Student: What surface does this nanobody cover on its target, the regulatory protein RecX from Burkholderiales?

The target sequence is: MRAKCPRPAPSLKGRALRYLSRRDYSRAELTAKLKRDAQEGDNIEPILDALERDGWLSDSRFAESVVHRRASRFGAARIVGELKRHALHGDLLDDIGNQLRETEWERAKAVWQKKFQGHVAQSPAERAKQARFLAARGFSRAVVSRLVSGIDDEAGDE

The starting binder is: QVQLQESGGGLVQPGGSLRLSCAASGFTISDYNMYWVRQAPEKGLEWVSTISRYGGFTYYKDSVKGRFTVSRDNAKNTLYLQMNSLKPEDAAQYYCATLSDEGGGLGYRGQGTQVTVSS

Predicted complex (target, then binder):
Amino acid sequence: MRAKCPRPAPSLKGRALRYLSRRDYSRAELTAKLKRDAQEGDNIEPILDALERDGWLSDSRFAESVVHRRASRFGAARIVGELKRHALHGDLLDDIGNQLRETEWERAKAVWQKKFQGHVAQSPAERAKQARFLAARGFSRAVVSRLVSGIDDEAGDE
Amino acid sequence: QVQLQESGGGLVQPGGSLRLSCAASGFTISDYNMYWVRQAPEKGLEWVSTISRYGGFTYYKDSVKGRFTVSRDNAKNTLYLQMNSLKPEDAAQYYCATLSDEGGGLGYRGQGTQVTVSS
């Protein structure tokens, strides 16, 4: 590897690799980043194609990074929504969505326990507060309703 | 200082196996996507494999898929490449690497380890 000298103006590919060195990006997000740097006549798509072919750019790795950052705090609907805004779709998105829904109860329970210390709501006002908090994080109505009603224990909360 | 040290290369017959190791110091490999790349004489660097920092998902160049397996041991801060069913076209200097925001390319890699496949 060559030693680094006074920094030349980076190519678009060099700028793309610099972004990718800090974190994974979706193809859509990296496209938007490079468009700000592109000059008239630049063609971003062949650069992104090469980066994907060569393994530097991956929507799958990006999706993994989003799930890793979000899943402990947010429900499937919010995470899937974020992925859709990055133009993820098809089998990748469906598989991630299914996996998130399969774990949603346990993840929501952890969030609820951290925020409310396992306190089952004792009044309609308290129940609405807890439900609003969990719904804002994207947990499904079924999961939220179950948590705030207190039916999550094997024997129930005695 | 950041250092990567590759090892485990050698001479094998076609169809043989090698296990490459990459010991890292000065940074925690689980915080980064880690890459195996290779370079045959008078050729550019070729991406071989990636292991994701998130959950260890693995990705491979098509020509090595099913034959090579990348893995890591976070406790030893070491990356591995298990290479099975080696072919003459796999002969190259192999490097582990990270991407870097300095200079717009591969930031850190070691000295490499030579893999030679000969009948």

Tutor: A mostly helical patch, including target L20 to R22, D24, W56, R61 and E64 to H68. Numbering runs sequentially along each chain, without an antibody scheme. Every structure and binding verdict here is computed, not measured.

Student: Binder R53 in CDR2 and E102 in CDR3 make no lasting target contact. Would R53Q+E102W make the binder better?

Tutor: Probably, yes; this design becomes the incumbent, the base for further edits. The pose shifts, but neither new residue settles against the target, so contacts don't explain the gain.

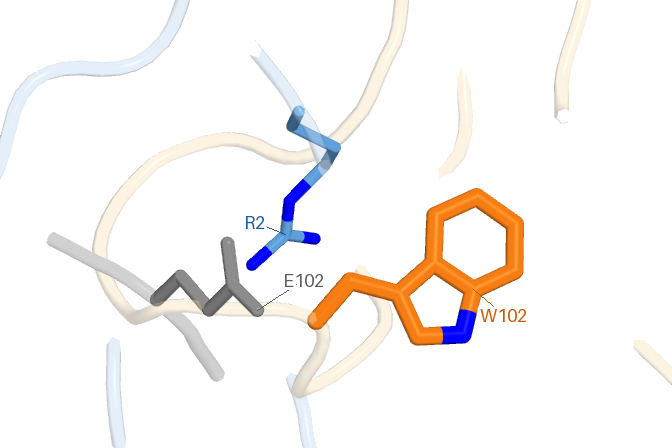
E102W near target R2, with the old binder laid onto the new pose, the old side chain gray, the new orange and target residues blue. In every panel, a dashed line is a polar contact in that particular model; the text goes by what most predictions agree on, which may be fewer bonds.

Student: Binder Y35 in CDR1 rests on target W56, and G105 in CDR3 grazes target L17. Does Y35N+G105T strengthen, weaken or preserve binding?

Tutor: Weakens it greatly, by this estimate. No reliable pose emerges. Lost aromatic packing could be responsible, but so could lost glycine flexibility.

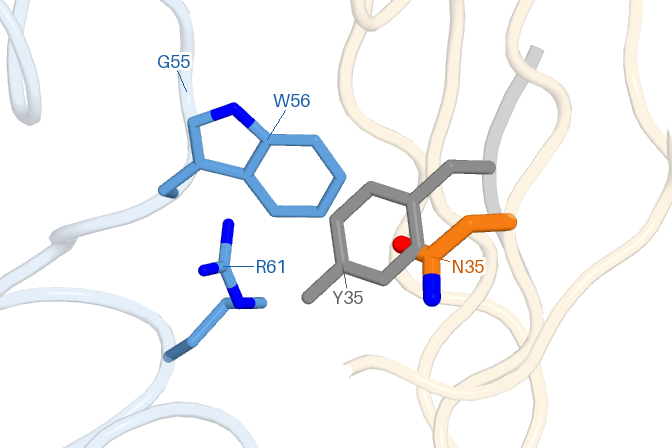
Y35N beside target G55, W56 and R61.

Student: Binder T50 in CDR2 brushes target G55 and R61, while Y108 in CDR3 has no regular partner. How does T50K+Y108F affect affinity?

Tutor: Predicted affinity decreases sharply, and the placement is uncertain. Lysine may repel target R61, though neither edit is isolated.

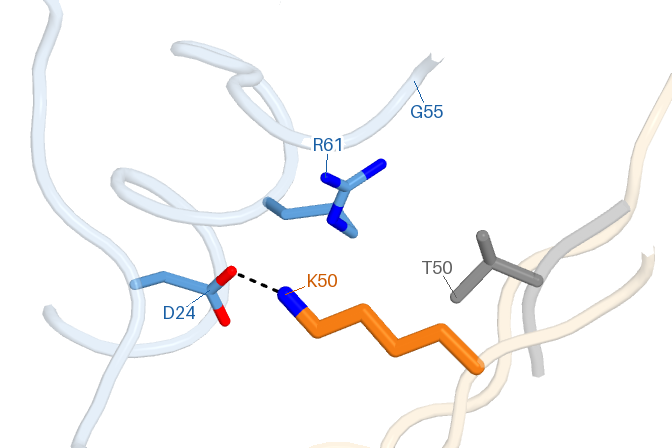
T50K with target D24, G55 and R61.

Student: Binder Y54 in CDR2 lies against target E64, S65 and H68. Does Y54L bind more tightly than the incumbent?

Tutor: No; modelled binding is far weaker, without a convincing pose. Leucine probably cannot replace a broad ring lying along this helix.

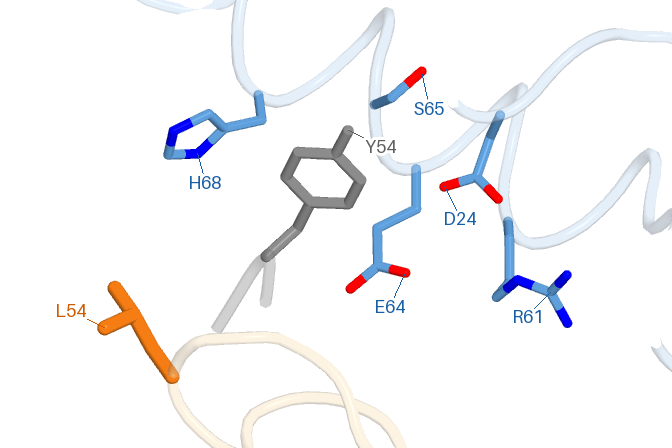
Y54L laid onto the earlier pose, with target D24, R61, E64, S65 and H68.

Student: Does Y54N, replacing that same ring, retain less affinity than the incumbent?

Tutor: Yes, it is predicted to retain much less, and its position is unresolved. Both greasy and polar replacements fail, suggesting that tyrosine's size and shape matter.

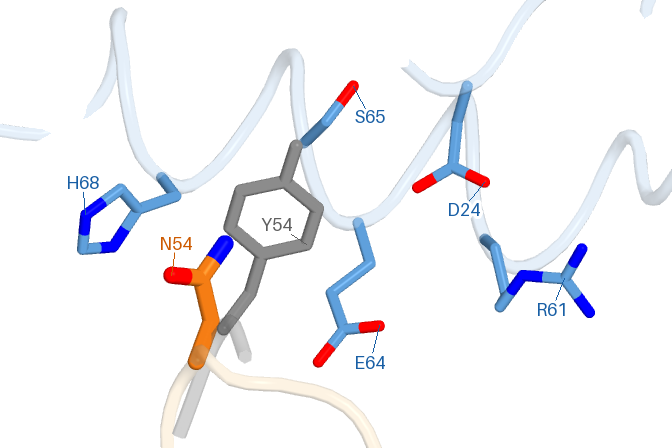
Y54N laid onto the earlier pose, with target D24, R61, E64, S65 and H68.

Student: Back to binder Y35, against target W56. Frankly, is Y35W bad news for binding?

Tutor: Yes, predicted binding suffers, and the pose becomes doubtful. Being aromatic is apparently not enough; the larger ring may fit poorly.

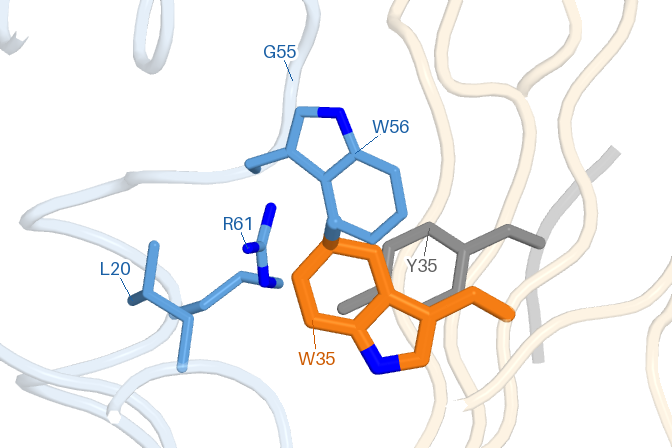
Y35W among target L20, G55, W56 and R61.

Student: Binder N33 in CDR1 hydrogen-bonds to target D24. Would N33D make the binder better?

Tutor: Probably not; it looks far worse, with no settled pose. Aspartate loses the amide's hydrogen-bond donor and would put a negative charge beside another.

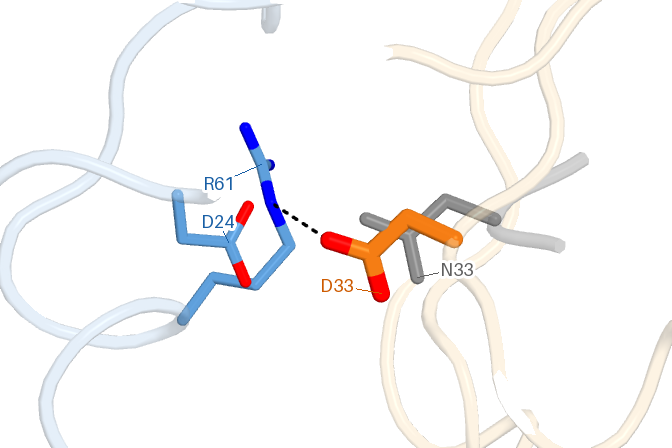
N33D near target D24 and R61.

Student: Binder S100 in CDR3 just reaches target S21. What is your best estimate for binding with S100I?

Tutor: Roughly preserved, by this estimate, so the incumbent stays. Isoleucine finds no consistent target contact, so its extra bulk seems to go unused.

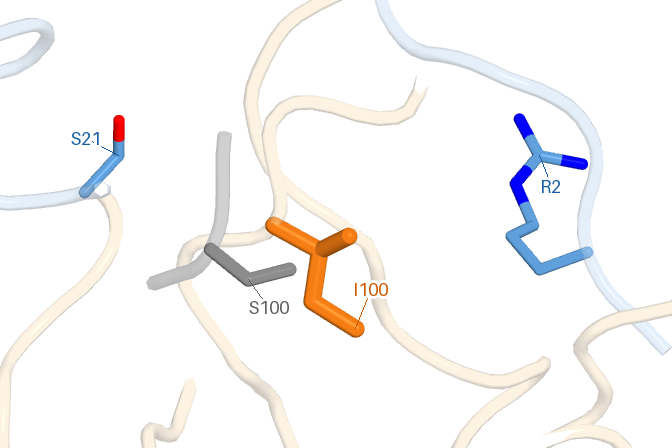
S100I with target R2 and S21.

Student: Binder Y35 meets target W56, and D101 in CDR3 skims target R18, S21 and R22. Evaluate the effect of Y35M+D101E on affinity.

Tutor: Computed affinity decreases steeply, leaving no trustworthy pose. Losing the tyrosine is a plausible cause, though the longer acid may contribute.

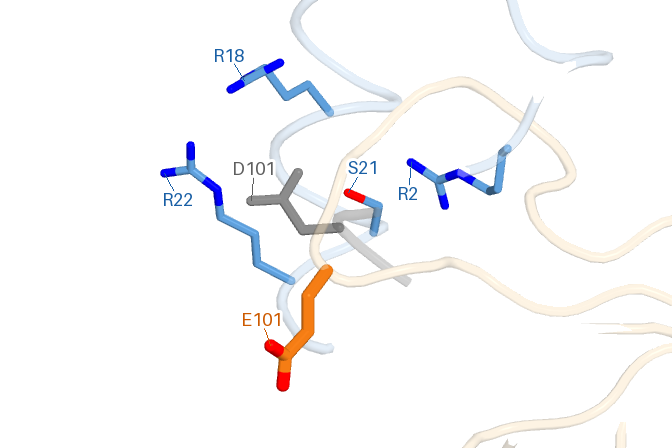
D101E laid onto the earlier pose, with target R2, R18, S21 and R22.

Student: Binder L99 in CDR3 nestles against target S21 and W56. Does L99W bind more tightly than the incumbent?

Tutor: No; binding is expected to be much weaker. The arrangement is unclear, but tryptophan probably overfills a space that suits leucine.

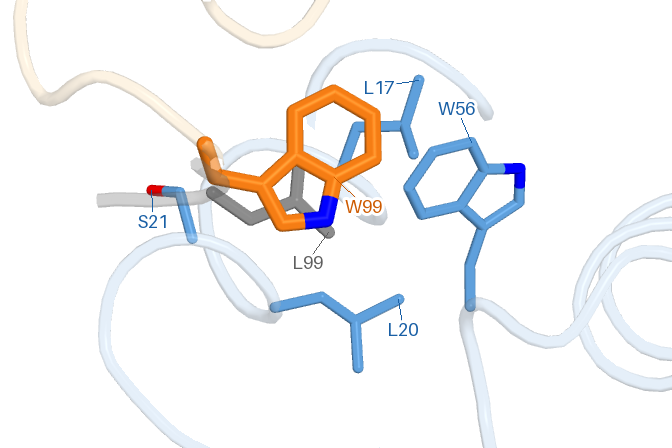
L99W among target L17, L20, S21 and W56.

Student: Binder Y59 in CDR2 leans on target R61 and hydrogen-bonds to target E64. Does Y59L retain less affinity?

Tutor: Yes, far less in the prediction, with no dependable pose. Leucine has neither a flat face for the arginine nor a hydroxyl for the glutamate, which may explain it.

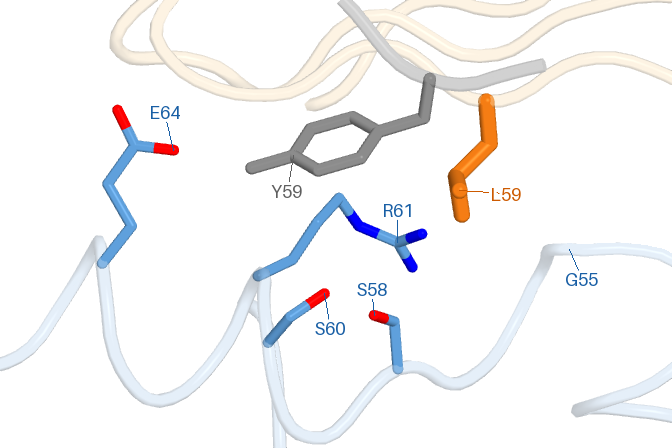
Y59L with target G55, S58, S60, R61 and E64.

Student: Y35I+Y54V replaces the binder's ring on target W56 and its ring on target E64, S65 and H68. Is that bad news?

Tutor: Yes, modelled binding suffers badly, and the binder cannot be placed reliably. Short branched side chains probably leave both surfaces poorly covered, though their effects can't be separated.

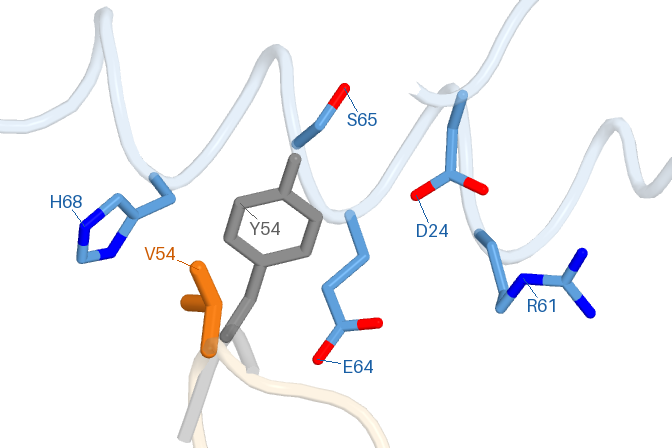
Y54V laid onto the earlier pose, with target D24, R61, E64, S65 and H68.

Student: Would S100E, at the binder's glancing contact with target S21, make it better?

Tutor: Probably not; it looks worse, and the pose is uncertain. Since isoleucine is tolerated, charge is a likelier cause than bulk, but the contacts don't show why.

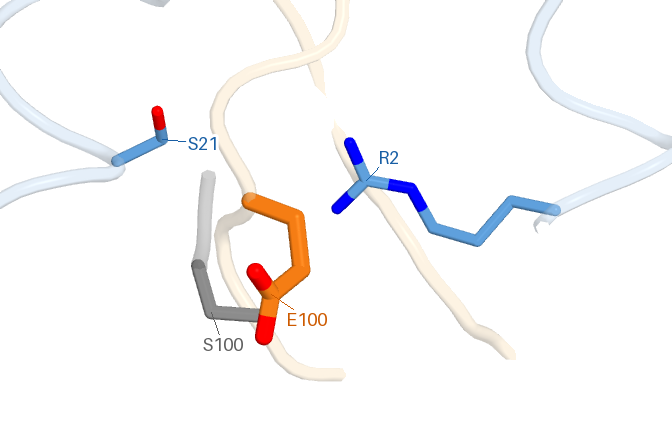
S100E laid onto the earlier pose, with target R2 and S21.

Student: N33S changes the binder's hydrogen-bond partner for target D24. Does it strengthen, weaken or preserve binding?

Tutor: Weakens it, by this estimate, with no clear pose. Serine may be too short for that bond, while avoiding the repulsion that could make aspartate costlier.

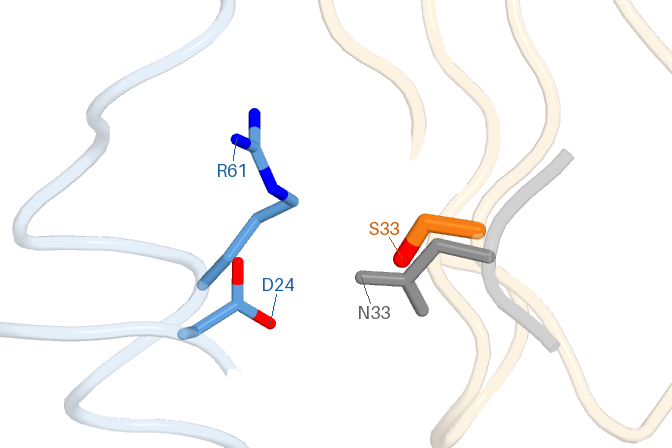
N33S near target D24 and R61.

Student: Binder F57 in CDR2 sits against target E64. What does F57W do to affinity?

Tutor: Predicted affinity increases greatly, making this design the incumbent. Binder W57 keeps that packing and adds a backbone hydrogen bond to target E64. The pose shifts: binder S52 now meets target R61, and binder Y54 touches and hydrogen-bonds to target D24, while binder V37 loses contact with target W56. The larger ring may help by reseating the whole loop.

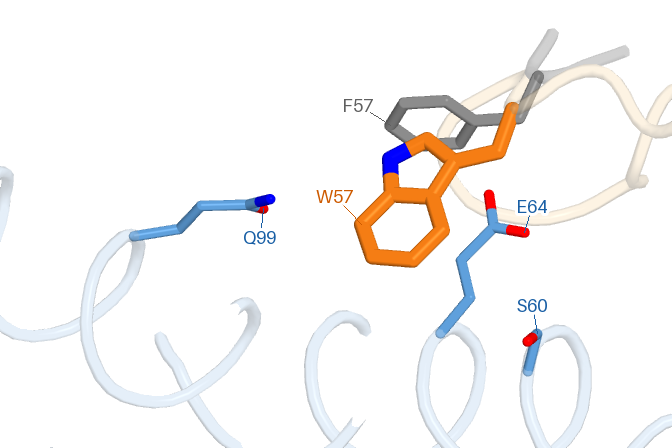
F57W with target S60, E64 and Q99.

Student: Binder T50 still only brushes target G55 and R61. Does T50Q bind more tightly than this incumbent?

Tutor: No; computed binding is far weaker. Glutamine hydrogen-bonds to target D24 and presses on target R61, but in a different pose. New contacts can come at the expense of a better overall fit. As with lysine, the side chain may be too long here.

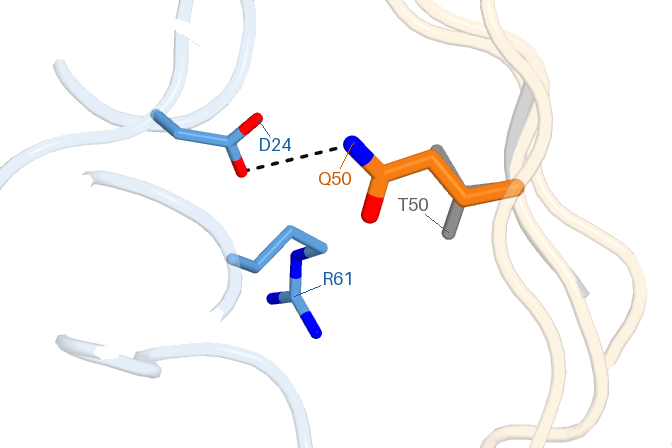
T50Q near target D24 and R61, with the old binder laid onto the new pose.

Student: Binder N33 bonds to target D24, and binder L99 now touches target L20, S21 and W56. Does N33S+L99G retain less affinity?

Tutor: Yes, it is expected to retain far less, and no firm pose appears. N33S already hurts alone in the previous incumbent, and glycine probably adds a gap in the hydrophobic packing.

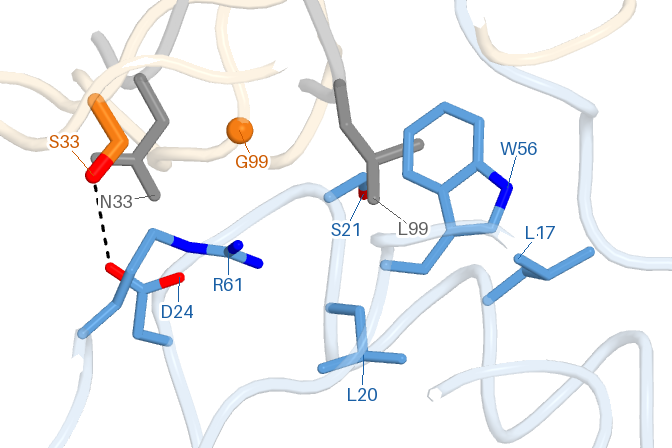
N33S+L99G with target L17, L20, S21, D24, W56 and R61.

Student: Binder G55 in CDR2 makes a backbone hydrogen bond to target E64. Plainly, is G55L bad news for binding?

Tutor: No, good news: predicted binding rises, and this design becomes the incumbent. Leucine keeps the backbone bond and lies against target E64, V67 and H68, probably covering helix surface that glycine leaves bare.

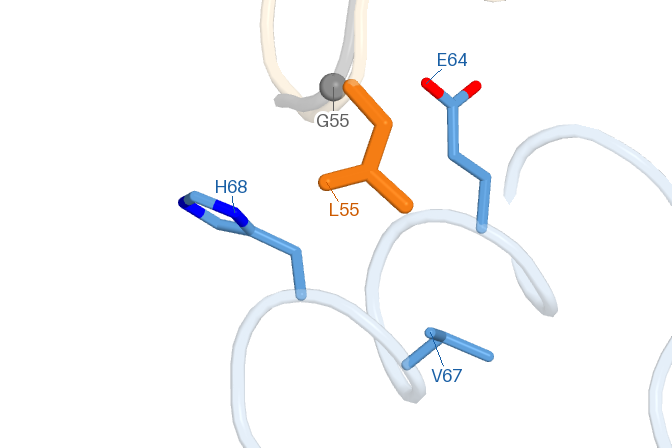
G55L with target E64, V67 and H68.

Student: Which design is best overall?

Tutor: The one carrying R53Q+G55L+F57W+E102W. It is predicted to be far better than the start, with a confidently modelled interface.

Its sequence is: QVQLQESGGGLVQPGGSLRLSCAASGFTISDYNMYWVRQAPEKGLEWVSTISQYLGWTYYKDSVKGRFTVSRDNAKNTLYLQMNSLKPEDAAQYYCATLSDWGGGLGYRGQGTQVTVSS

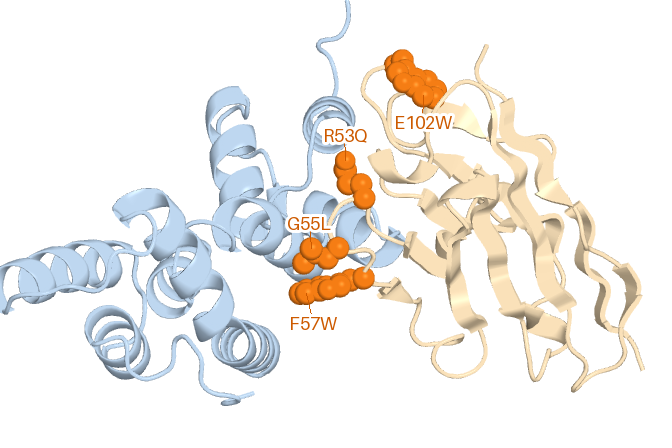
The whole final complex, with the target pale blue, the binder pale orange and side chains that differ from the start as orange spheres.

Student: So what does this target want from a binder?

Tutor: The predictions favor a CDR2 built around target E64, with hydrogen bonds from binder S52 and Y59 and backbone bonds at binder L55, G56 and W57. Along that helix they prefer tyrosine at binder 54 and 59, leucine at 55 and tryptophan at 57.

Around target W56, they favor binder Y35 and a medium hydrophobic residue like L99, with L106 alongside. Binder N33 supplies a neutral hydrogen-bond donor for target D24. Binder D101 forms a salt bridge with target R22, and framework W47 covers target D54 and G55, though no design isolates either contribution.

On the binder, they argue against replacing the contact tyrosines, greatly enlarging or stripping the side chain at 99, lengthening T50, shortening N33, or placing an acid at 33 or 100. Added bulk is favored at 55 and 57, where it extends an existing contact with the target helix.